Researcher: The target is an RGS domain-containing protein from Echinodermata, possibly just one domain of it: MSSKLVNAMEIKRSETFTKEGTPARDLKDKMRFLRRRHTDSSLRDTNKFNCEKISLLEVEDVRKWGESFENLLRDKNGLEAFRRFLQTEFSDENIEFWLACEDYKKLKSSKLSSRARKIYDDYVTIQAPREVNLDSRTRLETVDNLSAPDEHTFDQAQKRIEALMEKDSYPRFLRSEIYQKLLRESSKKGK

The starting minibinder is: MLSEKEFDELFEEVMGPLREFLDKLLEYAKKRETRAGRRQVAQKMRRYEWDVLRAVESSKLDPESKKKMIERVREVFEKFMRKMNKILEQ

Predicted starting complex, target first:
Amino acid sequence: MSSKLVNAMEIKRSETFTKEGTPARDLKDKMRFLRRRHTDSSLRDTNKFNCEKISLLEVEDVRKWGESFENLLRDKNGLEAFRRFLQTEFSDENIEFWLACEDYKKLKSSKLSSRARKIYDDYVTIQAPREVNLDSRTRLETVDNLSAPDEHTFDQAQKRIEALMEKDSYPRFLRSEIYQKLLRESSKKGK
Amino acid sequence: MLSEKEFDELFEEVMGPLREFLDKLLEYAKKRETRAGRRQVAQKMRRYEWDVLRAVESSKLDPESKKKMIERVREVFEKFMRKMNKILEQ
Repeated sequence: MSSKLVNAMEIKRSETFTKEGTPARDLKDKMRFLRRRHTDSSLRDTNKFNCEKISLLEVEDVRKWGESFENLLRDKNGLEAFRRFLQTEFSDENIEFWLACEDYKKLKSSKLSSRARKIYDDYVTIQAPREVNLDSRTRLETVDNLSAPDEHTFDQAQKRIEALMEKDSYPRFLRSEIYQKLLRESSKKGK
Repeated sequence: MLSEKEFDELFEEVMGPLREFLDKLLEYAKKRETRAGRRQVAQKMRRYEWDVLRAVESSKLDPESKKKMIERVREVFEKFMRKMNKILEQ
């Protein structure tokens, strides 16, 4: 880089410190974007779900979500409500991993290897961008499975995360305003 | 290069919302039903630290300001991680 280019950069930086594009503004913008990725989208999505979905739900279906975690996971609307709840707790990577594993099992054999690597890189490897909490044995078993991926590559990891959600997140979901409002409002439909 | 005053103002402006989020993570960890759930929140705090440090490194700040910002950010996260570790021990 020529000294002429370096000098121009220094002059522009000094003259535009308080303007858009300055180094300080650049960092502030990056931090705002990062904060939004970690915090804000959940609350907006919850409000939209409550307004548009309530009129379509049957109270019997909403009650079944409270009877077992399996019922919640097998109902598309239950899954969506639970996913929104996990977003309010900053832990939606658990359900996203679970869903990615469900989709993985439906792939053609020729697609399994590439998809398994993506799921591993996104959710399983240490410091993955959406790392889920697996014990050392389950993570090592999953790594071993990657040498010859098949439809069962993630079965143990998926069961572990499902158990975590059932024991930890699911009781809080049932007590949450998200679930309680859906239960109350779906009960009013027959009036 | 940022002056000392400009740096301090930027640091506090960036760190205010960050500290608020870290406090929320501590509260969520306390509410978890299981040790595994609490560890997941701690892992999320560590992931956020990595993302923040990467954002500073990729910013348009001069190299000296980046180094100083990275050091100060690590000090803040170290404080919060100590609090988180106490929660994990319970």

Modeller: All structures and binding effects here are computed by a model, not measured.

Researcher: What does p.Tyr28Ile do in the binder's first helix?

Modeller: Predicted affinity is higher. Tyr28 hydrogen-bonds to the backbone of target Thr88 and rests against Phe90. Isoleucine gives up that bond but touches both Glu89 and Phe90, so a compact hydrophobic group may fit better here. Elsewhere, binder Thr34 gains a hydrogen bond to target Asp168, while binder Leu2 and Glu6 lose touch with target Phe17. This candidate becomes the template.

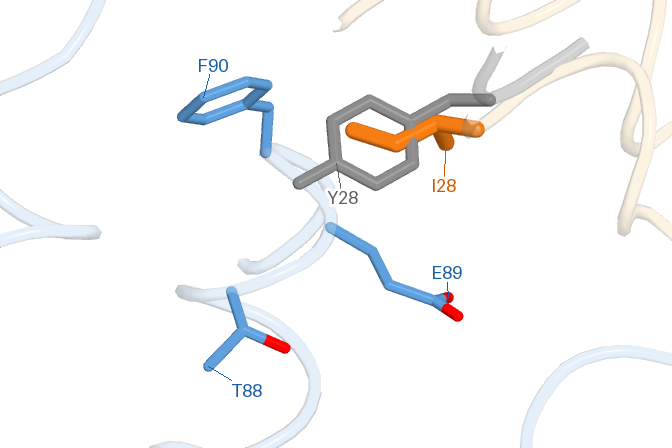
The p.Tyr28Ile swap beside target Thr88, Glu89 and Phe90, with the old side chain gray, the new one orange and target residues blue. Each close-up shows one of several predicted models, with close polar atoms joined by dashes; only those that persist from model to model count as bonds in the text.

Researcher: And p.Arg54Met, in the second helix?

Modeller: Computed binding goes down, so the template keeps Arg54. The swap removes a positive charge, but neither side chain touches the target consistently, and the contacts leave the result unexplained.

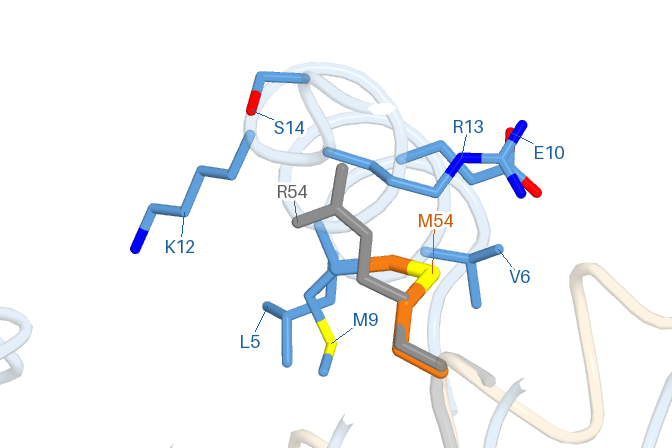
The p.Arg54Met swap with target Met9, Glu10, Lys12 and Arg13.

Researcher: What about p.Ala55Gly next door?

Modeller: It is predicted to be tolerated, with no real change. Alanine only grazes target Leu27, Lys30 and Met31, and glycine does the same, so the methyl group probably adds little. Ala55 stays.

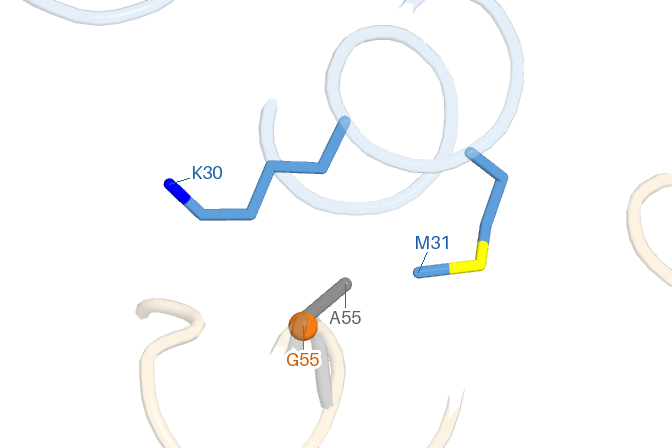
The p.Ala55Gly swap with target Lys30 and Met31.

Researcher: How does p.Arg54Thr fare?

Modeller: That candidate is less likely to bind, by the model, and is dropped. Threonine, like arginine, makes no lasting contact with the target. Its branched side chain is less suited to a helix, but that would not account for the methionine result.

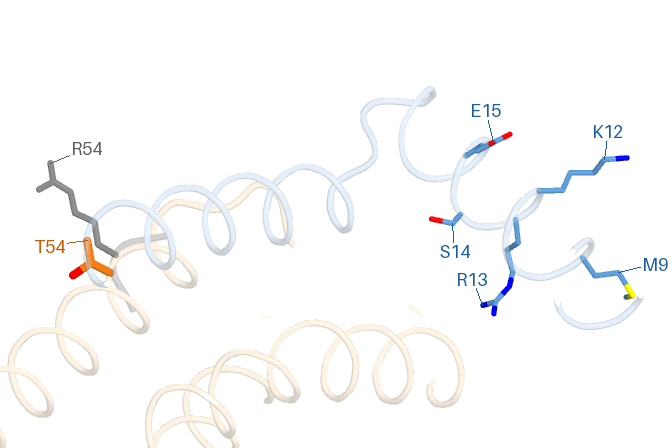
The p.Arg54Thr swap with target Met9, Lys12, Arg13 and Ser14.

Researcher: What happens with p.Lys44Gln, earlier in that helix?

Modeller: It is predicted to be severely damaging. Lys44 forms a salt bridge with target Glu93, hydrogen-bonds to the backbone of Phe90 and lies against that residue. Glutamine is shorter and neutral, so losing the salt bridge is a plausible cause. The model cannot place this candidate on the target reliably, however, so its contacts are unknown. The template keeps lysine.

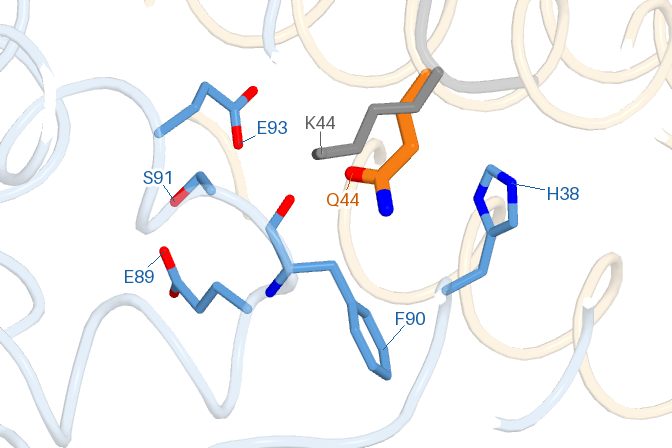
The p.Lys44Gln swap with target His38, Phe90, Ser91 and Glu93.

Researcher: And p.Arg54Gln?

Modeller: Predicted affinity is lower, and the swap is left out. Glutamine is polar and comfortable in a helix, yet it does not stand in for arginine. Again, neither residue has a persistent partner on the target.

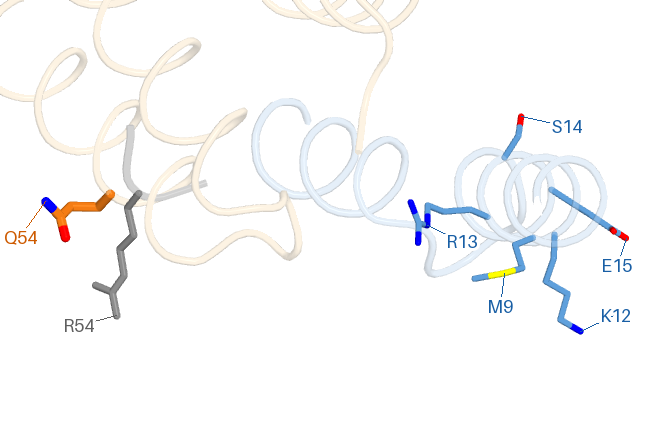
The p.Arg54Gln swap with target Met9, Lys12, Arg13 and Ser14.

Researcher: What does p.Ser59Tyr do in the loop after the second helix?

Modeller: Computed binding falls sharply. The small serine nestles against target Leu27 and Lys30, whereas tyrosine meets Pro23, Ala24 and Leu27. Binder Lys60 then loses its contact with target Asp26, including a backbone hydrogen bond, and binder Leu10 parts from target Lys28. The ring seems to displace a closely fitted loop, so serine stays.

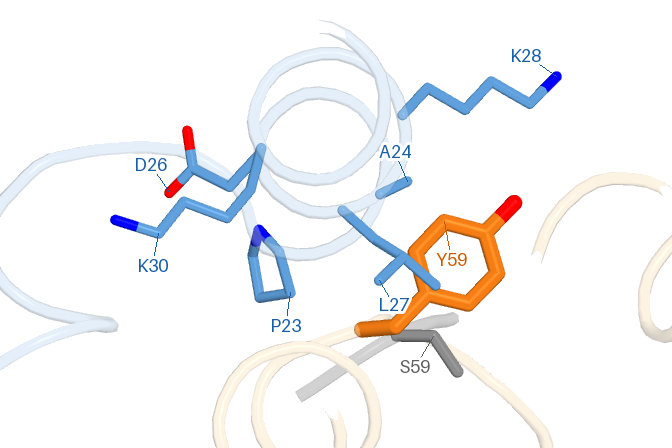
The p.Ser59Tyr swap with target Pro23, Ala24, Asp26, Leu27 and Lys30.

Researcher: How about p.Trp50Phe, in the second helix?

Modeller: Predicted affinity is about the same. Tryptophan lies against target Gln127, while the smaller phenylalanine only brushes it. That suggests a close fit here is not essential. The template is unchanged.

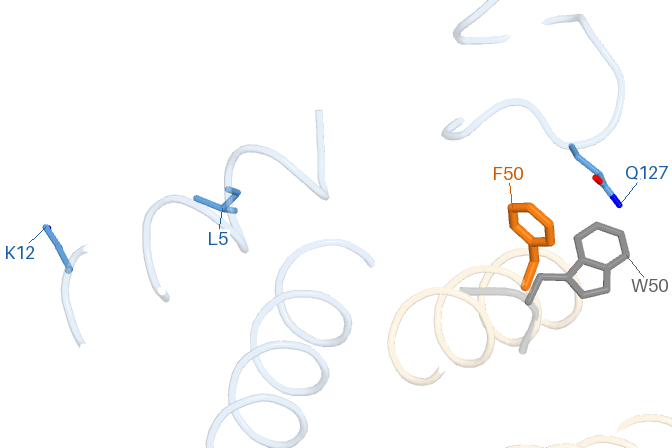
The p.Trp50Phe swap with target Leu5, Lys12 and Gln127.

Researcher: What comes of reversing a charge with p.Arg54Glu?

Modeller: It is computed to be unfavorable, and Arg54 remains. Glutamate finds no regular target contact either. Methionine, threonine, glutamine and glutamate all lack arginine's positive charge, so longer-range electrostatics or interactions within the binder might matter, but the interface contacts establish neither.

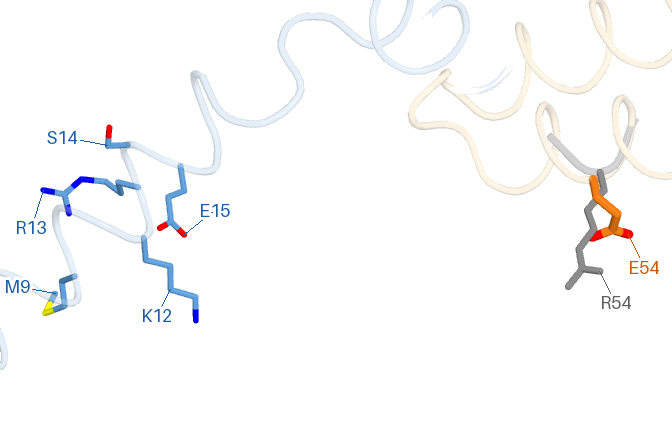
The p.Arg54Glu swap with target Lys12, Arg13, Ser14 and Glu15.

Researcher: And p.Arg32Ala, in the loop between the first two helices?

Modeller: By the model, this candidate is far more likely to bind. In the template, Arg32 forms salt bridges with target Glu89 and Asp168, but also sits near the positively charged target Arg172. Alanine loses those bridges and only skims Asp168 and Arg172, while binder Glu33 gains contact with target Pro171. My inference is that removing the repulsion and bulk lets the loop settle, outweighing the lost bridges. This is the new template, carrying both Ile28 and Ala32.

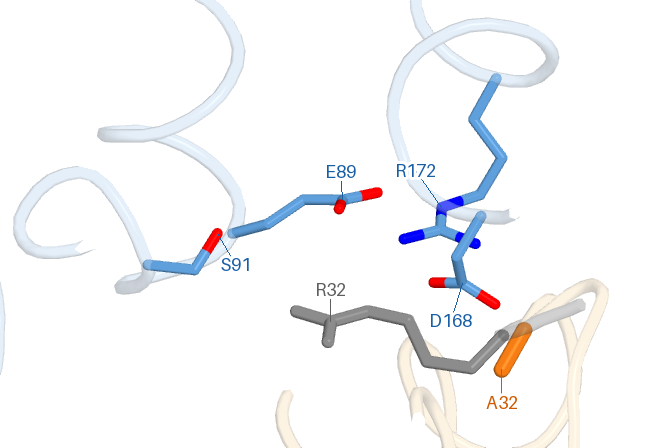
The p.Arg32Ala swap with target Glu89, Ser91, Asp168 and Arg172.

Researcher: What about p.Arg35Gln, at the start of the binder's second helix?

Modeller: The swap is computed to be neutral and is not carried forward. Neither side chain engages the target in a sustained way, so this charge appears dispensable.

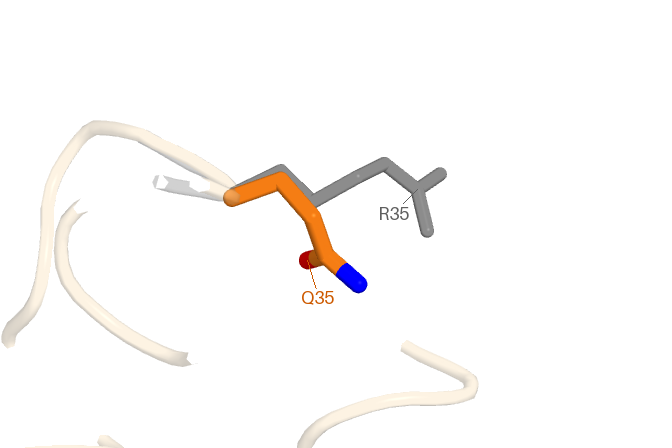
The p.Arg35Gln swap, with no target residue close enough to be drawn.

Researcher: How does p.Leu10Trp fare in the first helix?

Modeller: It is predicted to be damaging. Leucine fits against target Ala24, Leu27 and Lys28. Tryptophan trades Lys28 for Phe17 and adds a hydrogen bond to the Ala24 backbone. Binder Tyr48, Val56 and Leu61 also gain contacts, with target Arg35, Leu27 and Ala24 respectively. But binder Ser59 leaves target Lys30, and binder Lys60 loses its hold on target Asp26, backbone bond included. As with tyrosine at position 59, extra bulk may unseat that loop. Leu10 stays.

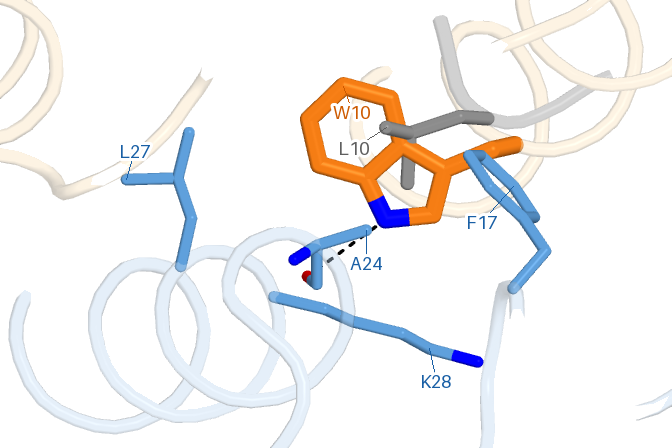
The p.Leu10Trp swap with target Phe17, Ala24, Leu27 and Lys28.

Researcher: What does p.Trp50Phe do now that the template has Ala32?

Modeller: Computed binding is essentially unchanged. This time phenylalanine keeps the contact with target Gln127. Binder Lys44 shifts its packing from target Phe90 to Ser91, and binder Arg47 gains a hydrogen bond to the backbone of target Ala128 but approaches the like-charged target Arg37. These changes may offset each other. Trp50 is retained.

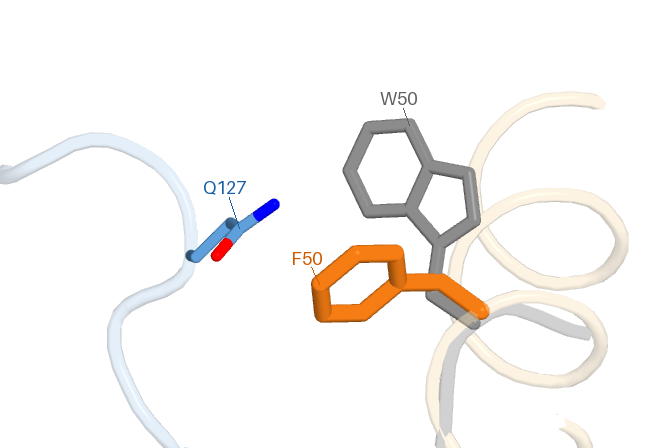
The p.Trp50Phe swap with target Gln127.

Researcher: And p.Ala55Pro, within the second helix?

Modeller: The candidate is less likely to bind, by the model. Alanine lightly touches target Leu27, Lys30, Met31 and Leu34, and proline sits more firmly against Lys30 and Met31. Binder Glu6 also gains a salt bridge with target Arg13. However, binder Asp51 loses its hydrogen bond to target His38, and binder Phe21 and Trp50 separate from target Thr39 and Gln127 respectively. Proline lacks the backbone hydrogen a helix needs and may distort this one, which would fit with glycine being tolerated. Alanine stays.

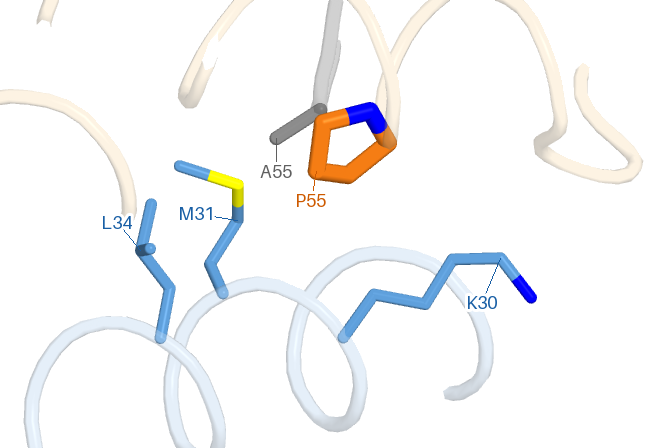
The p.Ala55Pro swap with target Lys30, Met31 and Leu34.

Researcher: What about p.Val52Leu, in the same helix?

Modeller: Predicted affinity is lower, so the template keeps valine. Val52 rests on target Met31. Leucine reaches Leu34 as well, but binder Phe21 loses contact with target His38. The longer side chain may nudge the neighboring surfaces apart.

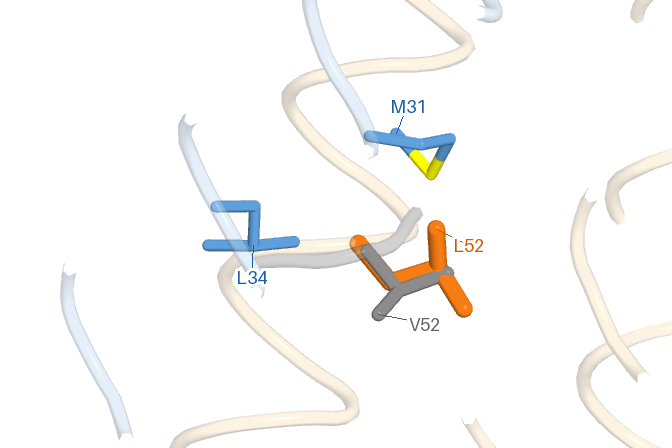
The p.Val52Leu swap with target Met31 and Leu34.

Researcher: Which design comes out best overall?

Modeller: The one with p.Tyr28Ile + p.Arg32Ala. Its predicted affinity is far higher than that of the starting design, and the model is confident in its interface. Its sequence is: MLSEKEFDELFEEVMGPLREFLDKLLEIAKKAETRAGRRQVAQKMRRYEWDVLRAVESSKLDPESKKKMIERVREVFEKFMRKMNKILEQ

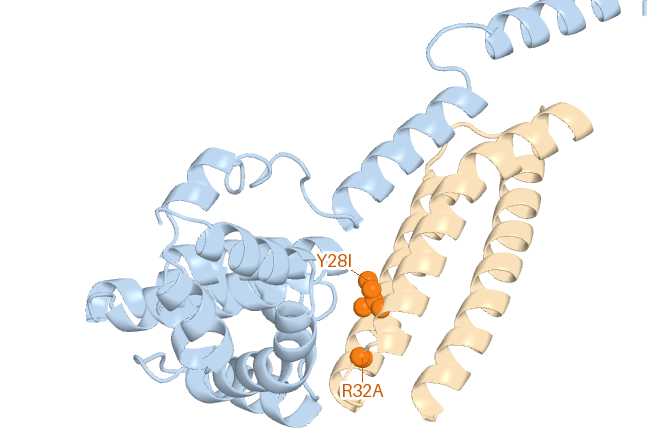
The whole final complex, with the target pale blue, the binder pale orange and the side chains changed from the start as orange spheres.

Researcher: So what does this target want from a binder?

Modeller: The predictions favor hydrophobic cover for target Phe90, supplied by binder Phe21, Leu25 and the compact Ile28, with a positive Lys44 bridging to target Glu93. They favor a small, uncharged residue at binder position 32, near target Arg172. Beside it, binder Glu33 and Thr34 hydrogen-bond to target Asp168, and Glu33 pairs with target Arg175, though neither binder position is tested by a swap.

Along the target helix running from Pro23 to His38, the predictions favor modest side chains: binder Leu10, Val52 and Ser59. These leave binder Lys60 bonded through its backbone to target Asp26, and binder Asp51 bonded to target His38. Arginine is preferred at binder position 54 for reasons the contacts do not reveal, while the binder tolerates glutamine at 35, phenylalanine at 50 and glycine at 55.

The changes to avoid, by the model, are added bulk at binder positions 10, 52 and 59, proline at 55, and loss of the positive residues at 44 and 54. A new contact can come at the cost of an established one nearby.